Designing a minibinder against the copper chaperone PCu(A)C

The target is the copper chaperone PCu(A)C from Arenimonas.

Target sequence: MLAGYALLRNRCATPQSVRSVASQDFAATTMHETLVENGVSRMREVAAVTIPAGGIATFQPGGRHLMLMRPKRALHTGDRVVLRFKLVDGREVRADFVIREQAPK

Starting binder, the first template: FNGPYAFLRALLAAGWTLKFTAERRRRDNRIVVTVDVTSPKTGKTRRFVLEVPPDKTVEDILDMLDFLIAEGGVRPNQ

In silico complex, binder last:
């Protein structure tokens, strides 16, 4: 299982929503968010991420995460994977991700 | 530790207590897993909660918990 991070930009005059993410390299790809309340860390899967009109949505440590589960092949630092973001309006946005080692700190 | 759930296994090896509670929440049919991790050195407990749809495997849930607890800044030597 790998965590994915990205910045998604919406250049349209209306809000756009990502309803799903897919990749040929993973058996499951889901969107999650993490919140901390009263010292409790809670992570939940979200069904959609809305990008404001002319704005951005971020996937970053401590916030939203892409969860890339059950790799279909061995993946190493420097390998590339393609993610496809499907919008509610039916459009698909493709992005290349590079596998990186994340050191715990 | 190499292999699956490496962070959770490292906590256990260091003497941490892990308490898991799981339920299926009726209002939205989600699996809610609560994990309390308690340091053997300080006795302090951190709580982590994972909410996922019911189609997740036990292996997926453990992978996500491993990530969540590590992201929360818990370290085995604390």
């Amino acid at each position: 299982m790998l965590a994915g991070y990205a910045l998604l930009r919406n250049r349209c005059a209306t809000p756009q929503s990502v309803r799903s993410v897919a990749s040929q390299d993973f058996a499951a790809t889901t969107m999650h968010e993490t919140l901390v309340e009263n010292g409790v860390s809670r992570m939940r899967e979200v069904a959609a991420v809305t990008i404001p009109a002319g704005g951005i949505a971020t996937f970053q440590p401590g916030g939203r995460h892409l969860m890339l589960m059950r790799p279909k092949r061995a993946l190493h630092t420097g390998d590339r994977v393609v993610l496809r973001f499907k919008l509610v309006d039916g459009r698909e946005v493709r992005a290349d991700f590079v596998i990186r080692e994340q050191a715990p700190k | 530790f190499n292999g699956p759930y490496a962070f959770l296994r490292a906590l256990l090896a260091a003497g941490w207590t892990l308490k898991f509670t799981a339920e299926r929440r009726r209002r939205d049919n989600r699996i809610v897993v609560t994990v309390d991790v308690t340091s053997p050195k300080t006795g302090k407990t951190r709580r982590f909660v994972l909410e996922v749809p019911p189609d997740k495997t036990v292996e997926d849930i453990l992978d996500m918990l491993d990530f969540l607890i590590a992201e929360g800044g818990v370290r085995p030597n604390q």

All structures and binding effects described here are computed, not measured.

The first variant carries Val49→Ile in the binder's third strand, and predicted binding is essentially unchanged. Both residues make backbone hydrogen bonds to target Ser41 and Met43 and lie against Arg42. Isoleucine also reaches target Val40, to no evident benefit, so the template stays.

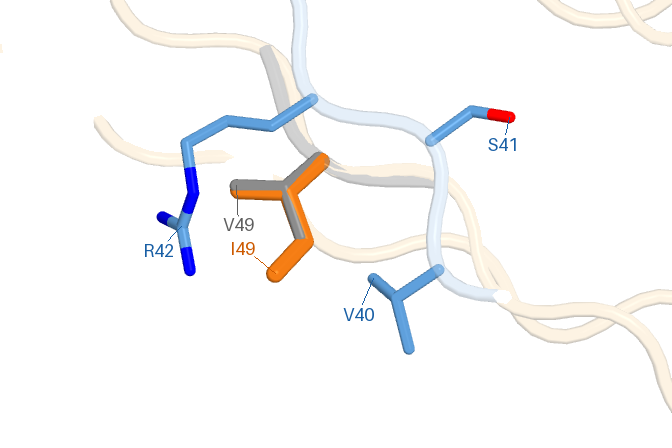
Val49→Ile, old side chain gray and new orange, with target Val40, Ser41 and Arg42 in blue. Dashes in these pictures mark polar contacts in a single prediction; some don't hold up in repeat predictions, and the text doesn't count them.

Combining Arg30→Tyr, Val49→Ile, Phe67→Leu and Glu71→Ala is predicted to impair binding. In the binder's second helix, the smaller Leu67 no longer reaches target Met43 or His65, and Ala71 gives up hydrogen bonds to target Gly62 and His65. Tyr30, in the second strand, loses arginine's bond to the target Glu45 backbone. Any of these losses could be responsible.

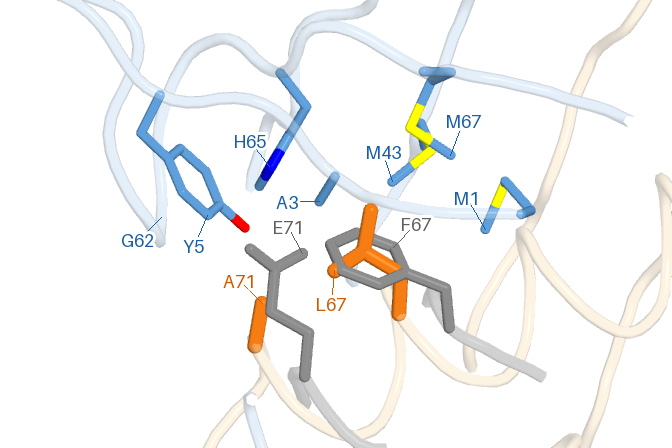
Phe67→Leu and Glu71→Ala near target Met43, Gly62, His65 and Met67.

With Pro53→Phe, in the loop after the binder's third strand, the modelled interaction gets stronger. Proline touches only target Glu45, whereas phenylalanine also covers Val46 and Ala47. Unlike proline it has a backbone NH, and a backbone hydrogen bond to Glu45 appears. These gains seem to outweigh the approach of binder Asp55 to the like-charged Glu45. This variant becomes the template.

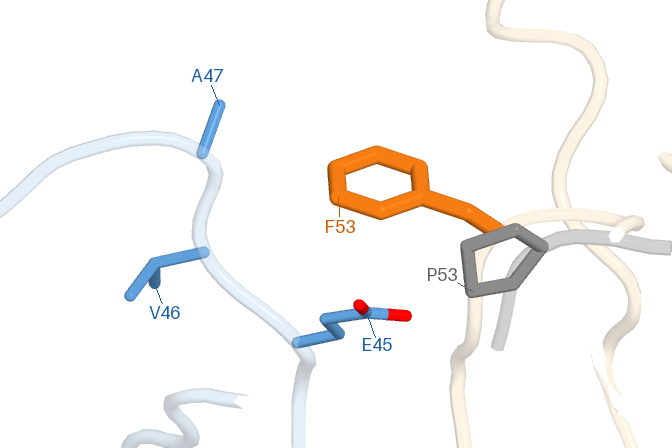
Pro53→Phe beside target Glu45, Val46 and Ala47.

Asn29→Asp, Val49→Glu, Asp60→Glu and Asp63→Glu together come out behind in the prediction. Glu49 gains a salt bridge to target Arg42. In the second helix, Glu60 keeps the one to target Arg70, but Glu63 only grazes target Met1, where aspartate rested. Binder position 29 remains off the interface. The contacts do not clearly explain the setback.

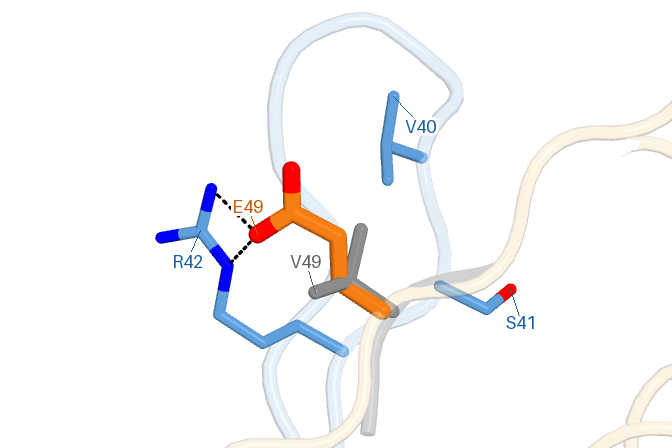
Val49→Glu beside target Val40, Ser41 and Arg42.

The Phe53→Ile variant is predicted to bind more weakly. Isoleucine retains the backbone hydrogen bond and contact with target Glu45 but misses Val46 and Ala47, suggesting that a hydrophobic side chain here also needs reach.

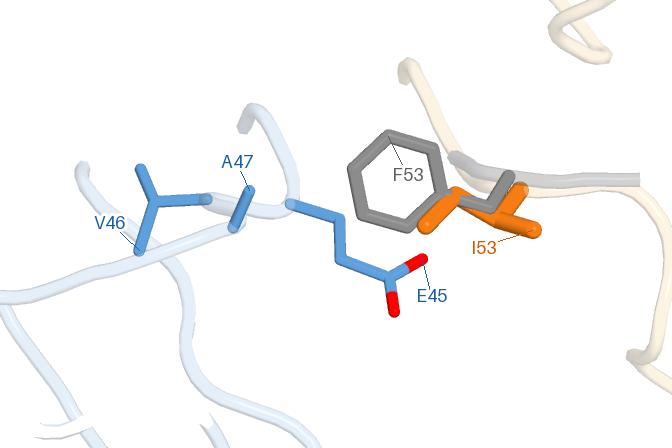
Phe53→Ile beside target Glu45, Val46 and Ala47.

Met64→Leu, in the binder's second helix, leaves the modelled interaction about as strong as before. Leucine keeps methionine's contacts with target His32, Met43 and Met69 and adds Met1 and Met67. This methionine-rich surface appears to accept either nonpolar side chain, and the template keeps Met64.

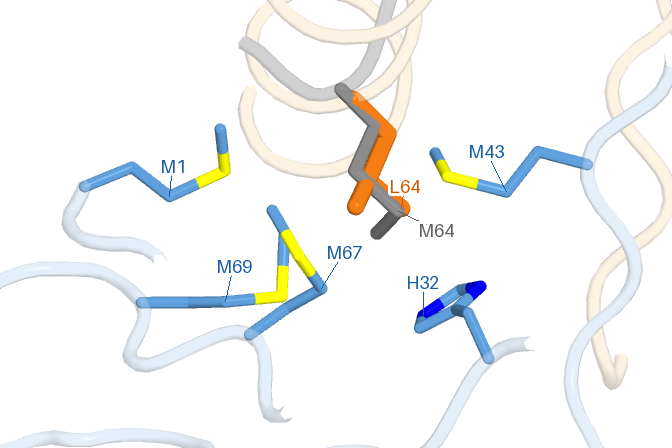
Met64→Leu among target Met1, His32, Met43, Met67 and Met69.

Making Glu51→Leu, Lys56→Tyr, Phe67→Trp and Leu68→Ala at once is expected to hurt greatly. Leu51, in the third strand, loses the salt bridge to target Arg42 and the backbone pairing with Glu45, while Tyr56, in the following loop, trades a salt bridge to target Glu45 for a hydrogen bond. Binder Phe53 also loses its added contacts. Trp67 and Ala68 keep their predecessors' partners, so the damage may lie in the strand and loop.

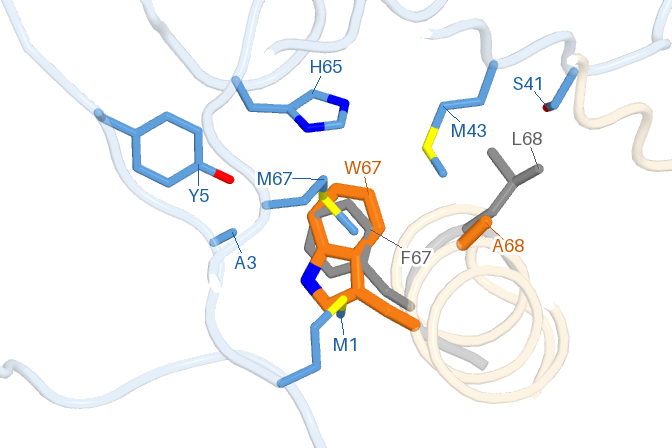
Phe67→Trp and Leu68→Ala near target Met1, Ala3, Met43, His65 and Met67.

Phe53→Arg is predicted to impair binding. Arginine keeps the backbone hydrogen bond and forms a salt bridge with target Glu45, but leaves Val46 and Ala47 uncovered. The charge pair apparently cannot replace the ring's nonpolar contacts.

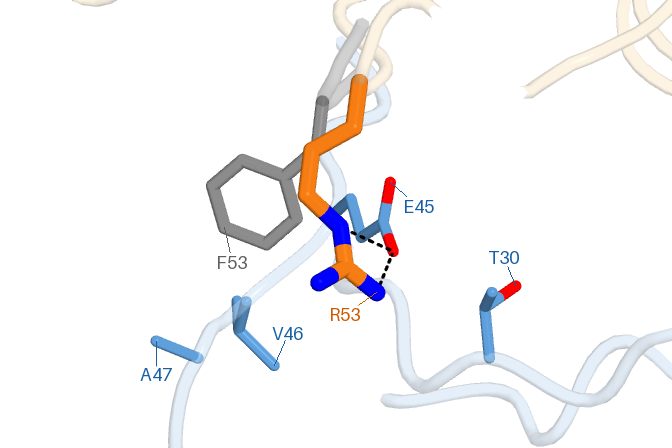
Phe53→Arg beside target Thr30, Glu45, Val46 and Ala47.

A variant with Arg46→Asn, Val49→Ile, Asp60→Trp and Glu71→Tyr comes out far behind in the prediction. Asn46, in the third strand, drops a hydrogen bond to target Ser41. Trp60 lies against target Thr30, His32 and Met69 but forfeits the salt bridge to Arg70, and Tyr71 bonds to target Gln102 instead of Gly62 and His65. Binder Phe67 also leaves target His65. Added bulk seems a poor exchange for these polar links, though no single substitution can be blamed.

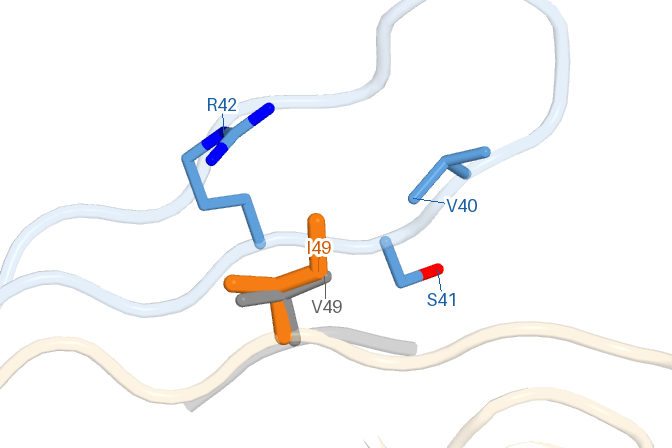
Val49→Ile, one of the four substitutions, beside target Val40, Ser41 and Arg42.

Val49→Ile alone, now on the template containing Phe53, again makes no appreciable difference to predicted binding. The extra methyl group brings contact with target Val40 while the backbone pairing holds, and the substitution is not kept.

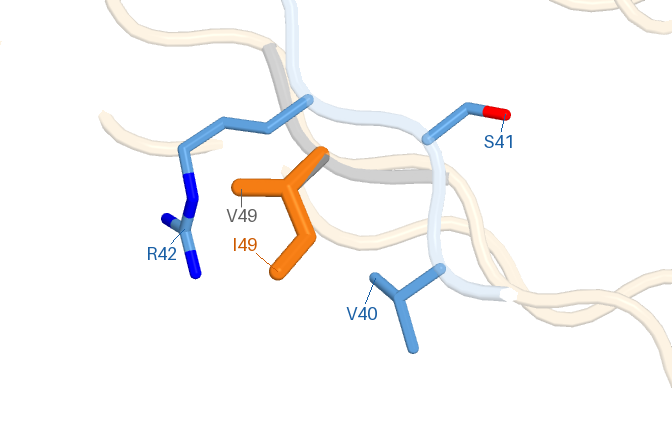
Val49→Ile next to target Val40, Ser41 and Arg42.

With Val49→Met, Glu51→Lys, Val52→His and Asp60→Tyr, the modelled interaction gets much weaker. The binder cannot be placed reliably on the target, so its new contacts are unknown. In the template, Glu51 and Asp60 pair with target Arg42 and Arg70; removing both acids and putting lysine near target Arg42 and Arg44 is a plausible cause.

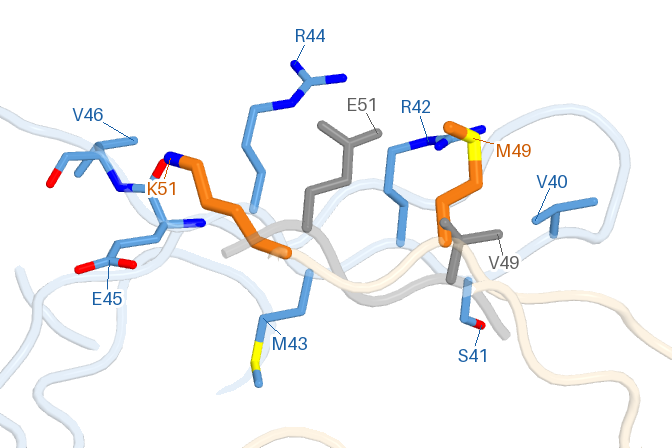
Glu51→Lys and Val49→Met, laid onto the template's pose, along target Val40 to Val46.

Glu51→Ser is expected neither to help nor to hurt. Serine loses the salt bridge to target Arg42 but preserves the backbone bonds to Met43 and Glu45 and the contact with Arg44. The salt bridge therefore looks dispensable. The template is unchanged.

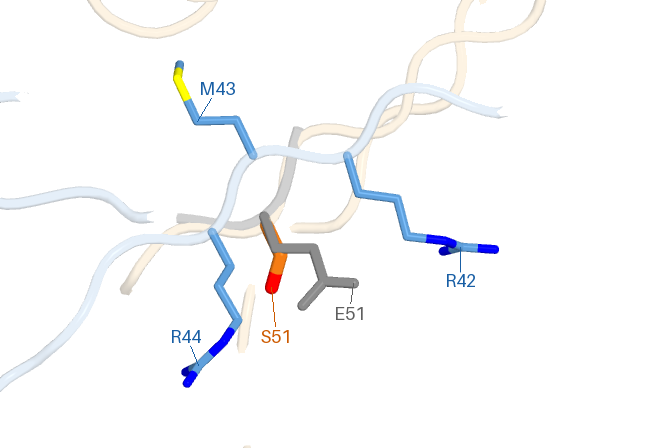
Glu51→Ser beside target Arg42, Met43 and Arg44.

The Phe67→Trp variant comes out level with the template in the prediction and is not adopted. Both rings touch target Met1, Ala3, Met43, His65 and Met67, so the site seems to have room for the larger one without rewarding it.

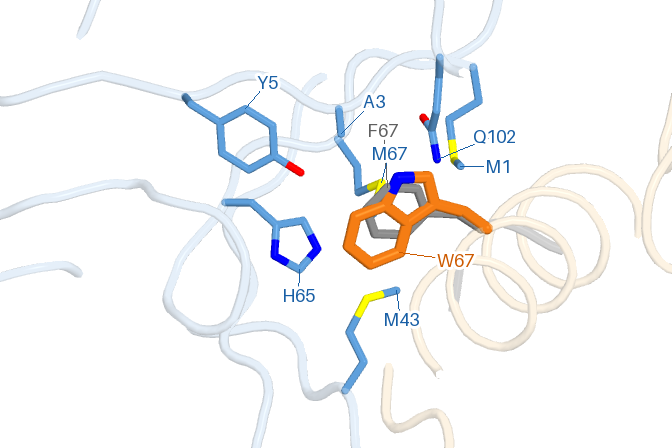
Phe67→Trp among target Met1, Ala3, Met43, His65 and Met67.

Glu51→Lys, Thr57→Asp, Met64→Leu and Glu71→Thr give a variant predicted to bind far more weakly. Its position on the target is too uncertain for contacts to be read. Met64→Leu is tolerated alone and the loop residue Thr57 only brushes target Arg70, so suspicion falls more on the positive charge at 51 and the removal of Glu71.

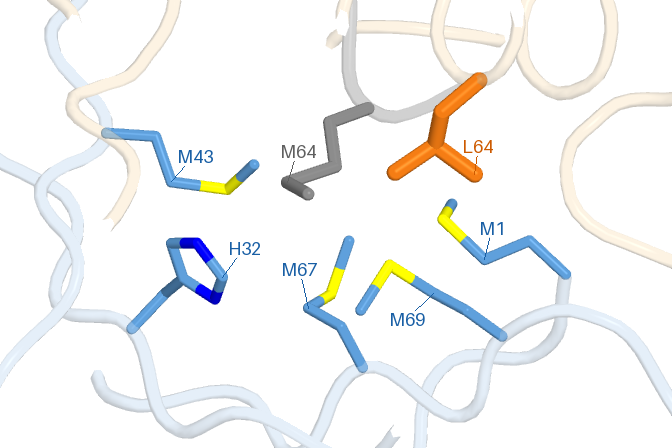
Met64→Leu, laid onto the template's pose, near target Met1, His32, Met43, Met67 and Met69.

Introducing Val49→Phe, Phe53→Val, Asp60→Asn and Phe67→Arg is predicted to impair binding severely. No dependable arrangement of the complex emerges. Judging from the template, the variant removes the ring over target Val46 and Ala47, neutralizes the partner of target Arg70, and puts a charge among the target's methionines. Each could contribute.

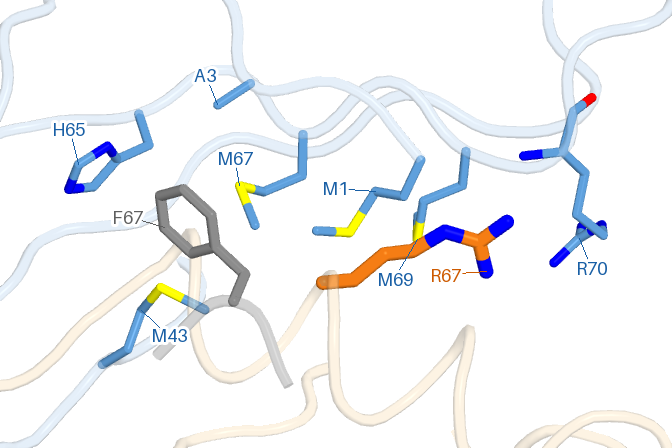
Phe67→Arg, laid onto the template's pose, near target Met1, Ala3, Met43, His65 and Met67.

With Phe53→His, the modelled interaction gets weaker. Histidine keeps the backbone hydrogen bond to target Glu45 but no longer rests against Glu45, Val46 or Ala47, and binder Arg30 loses its bond to Glu45. A smaller, more polar ring seems a poor substitute for phenylalanine.

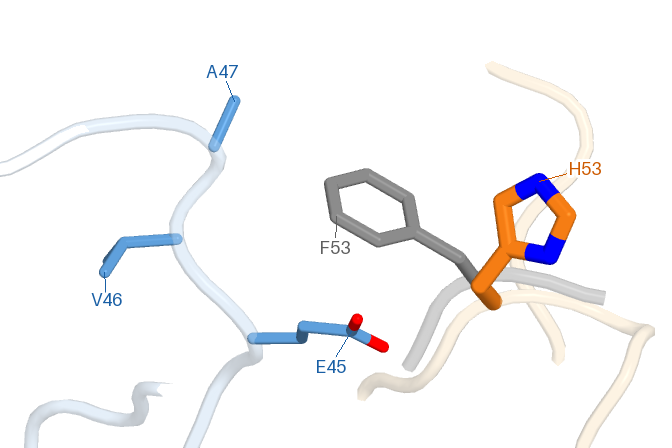
Phe53→His beside target Glu45, Val46 and Ala47.

A variant with Val49→Ile, Glu51→Asp, Met64→Leu and Arg75→Asn is predicted to bind more tightly. Ile49 adds target Val40, Leu64 adds target Met1 and Met67, and binder Val52 settles against target Glu45. Asp51 keeps the backbone pairing without the salt bridge, while loop position 75 makes no lasting contact before or after. Since Ile49 and Leu64 are each neutral alone and the other two substitutions are untested alone, the gain can be assigned only to the set. All four are carried forward.

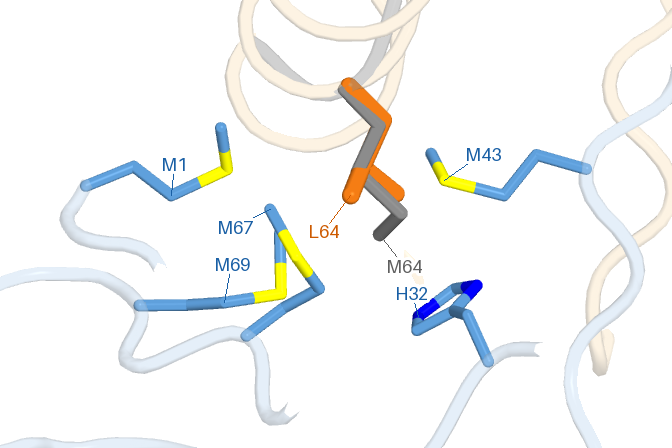
Met64→Leu with target Met1, His32, Met43, Met67 and Met69.

This last template is the best design overall and comes out far ahead of the starting binder in the prediction. It carries Val49→Ile, Glu51→Asp, Pro53→Phe, Met64→Leu and Arg75→Asn, and its interface is modelled with confidence.

Final sequence: FNGPYAFLRALLAAGWTLKFTAERRRRDNRIVVTVDVTSPKTGKTRRFILDVFPDKTVEDILDLLDFLIAEGGVNPNQ

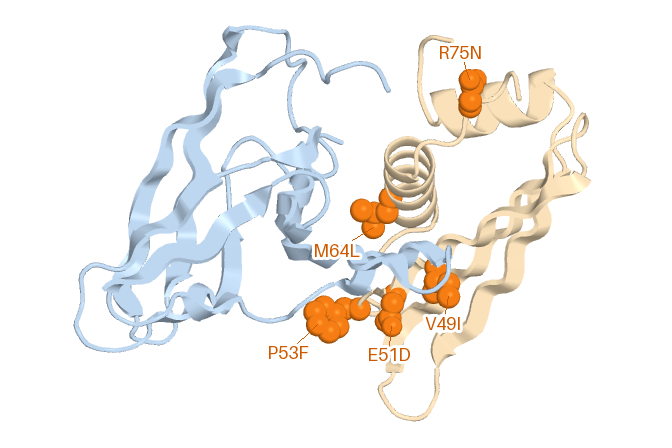
The final complex, with the target pale blue, the binder pale orange and the substituted side chains as orange spheres.

The predictions favor a binder whose third strand pairs, through the backbone of positions 47, 49 and 51, with target Ser41, Met43 and Glu45. Valine or isoleucine suits position 49, and glutamate, aspartate or serine is accepted at 51. At 53 they favor phenylalanine, which covers target Val46 and Ala47 where proline, isoleucine, arginine and histidine do not. The second helix should meet the target's methionines with nonpolar side chains: methionine or leucine at 64, phenylalanine or tryptophan at 67, and leucine at 68.

The remaining cautions are less certain because they come from combined substitutions. The predictions favor keeping binder Asp60 opposite target Arg70, and every variant that replaces binder Glu71 falls behind, although that residue makes no steady contact in the final model. Lysine at 51, near the target's arginines, and arginine at 67, among its methionines, are best avoided.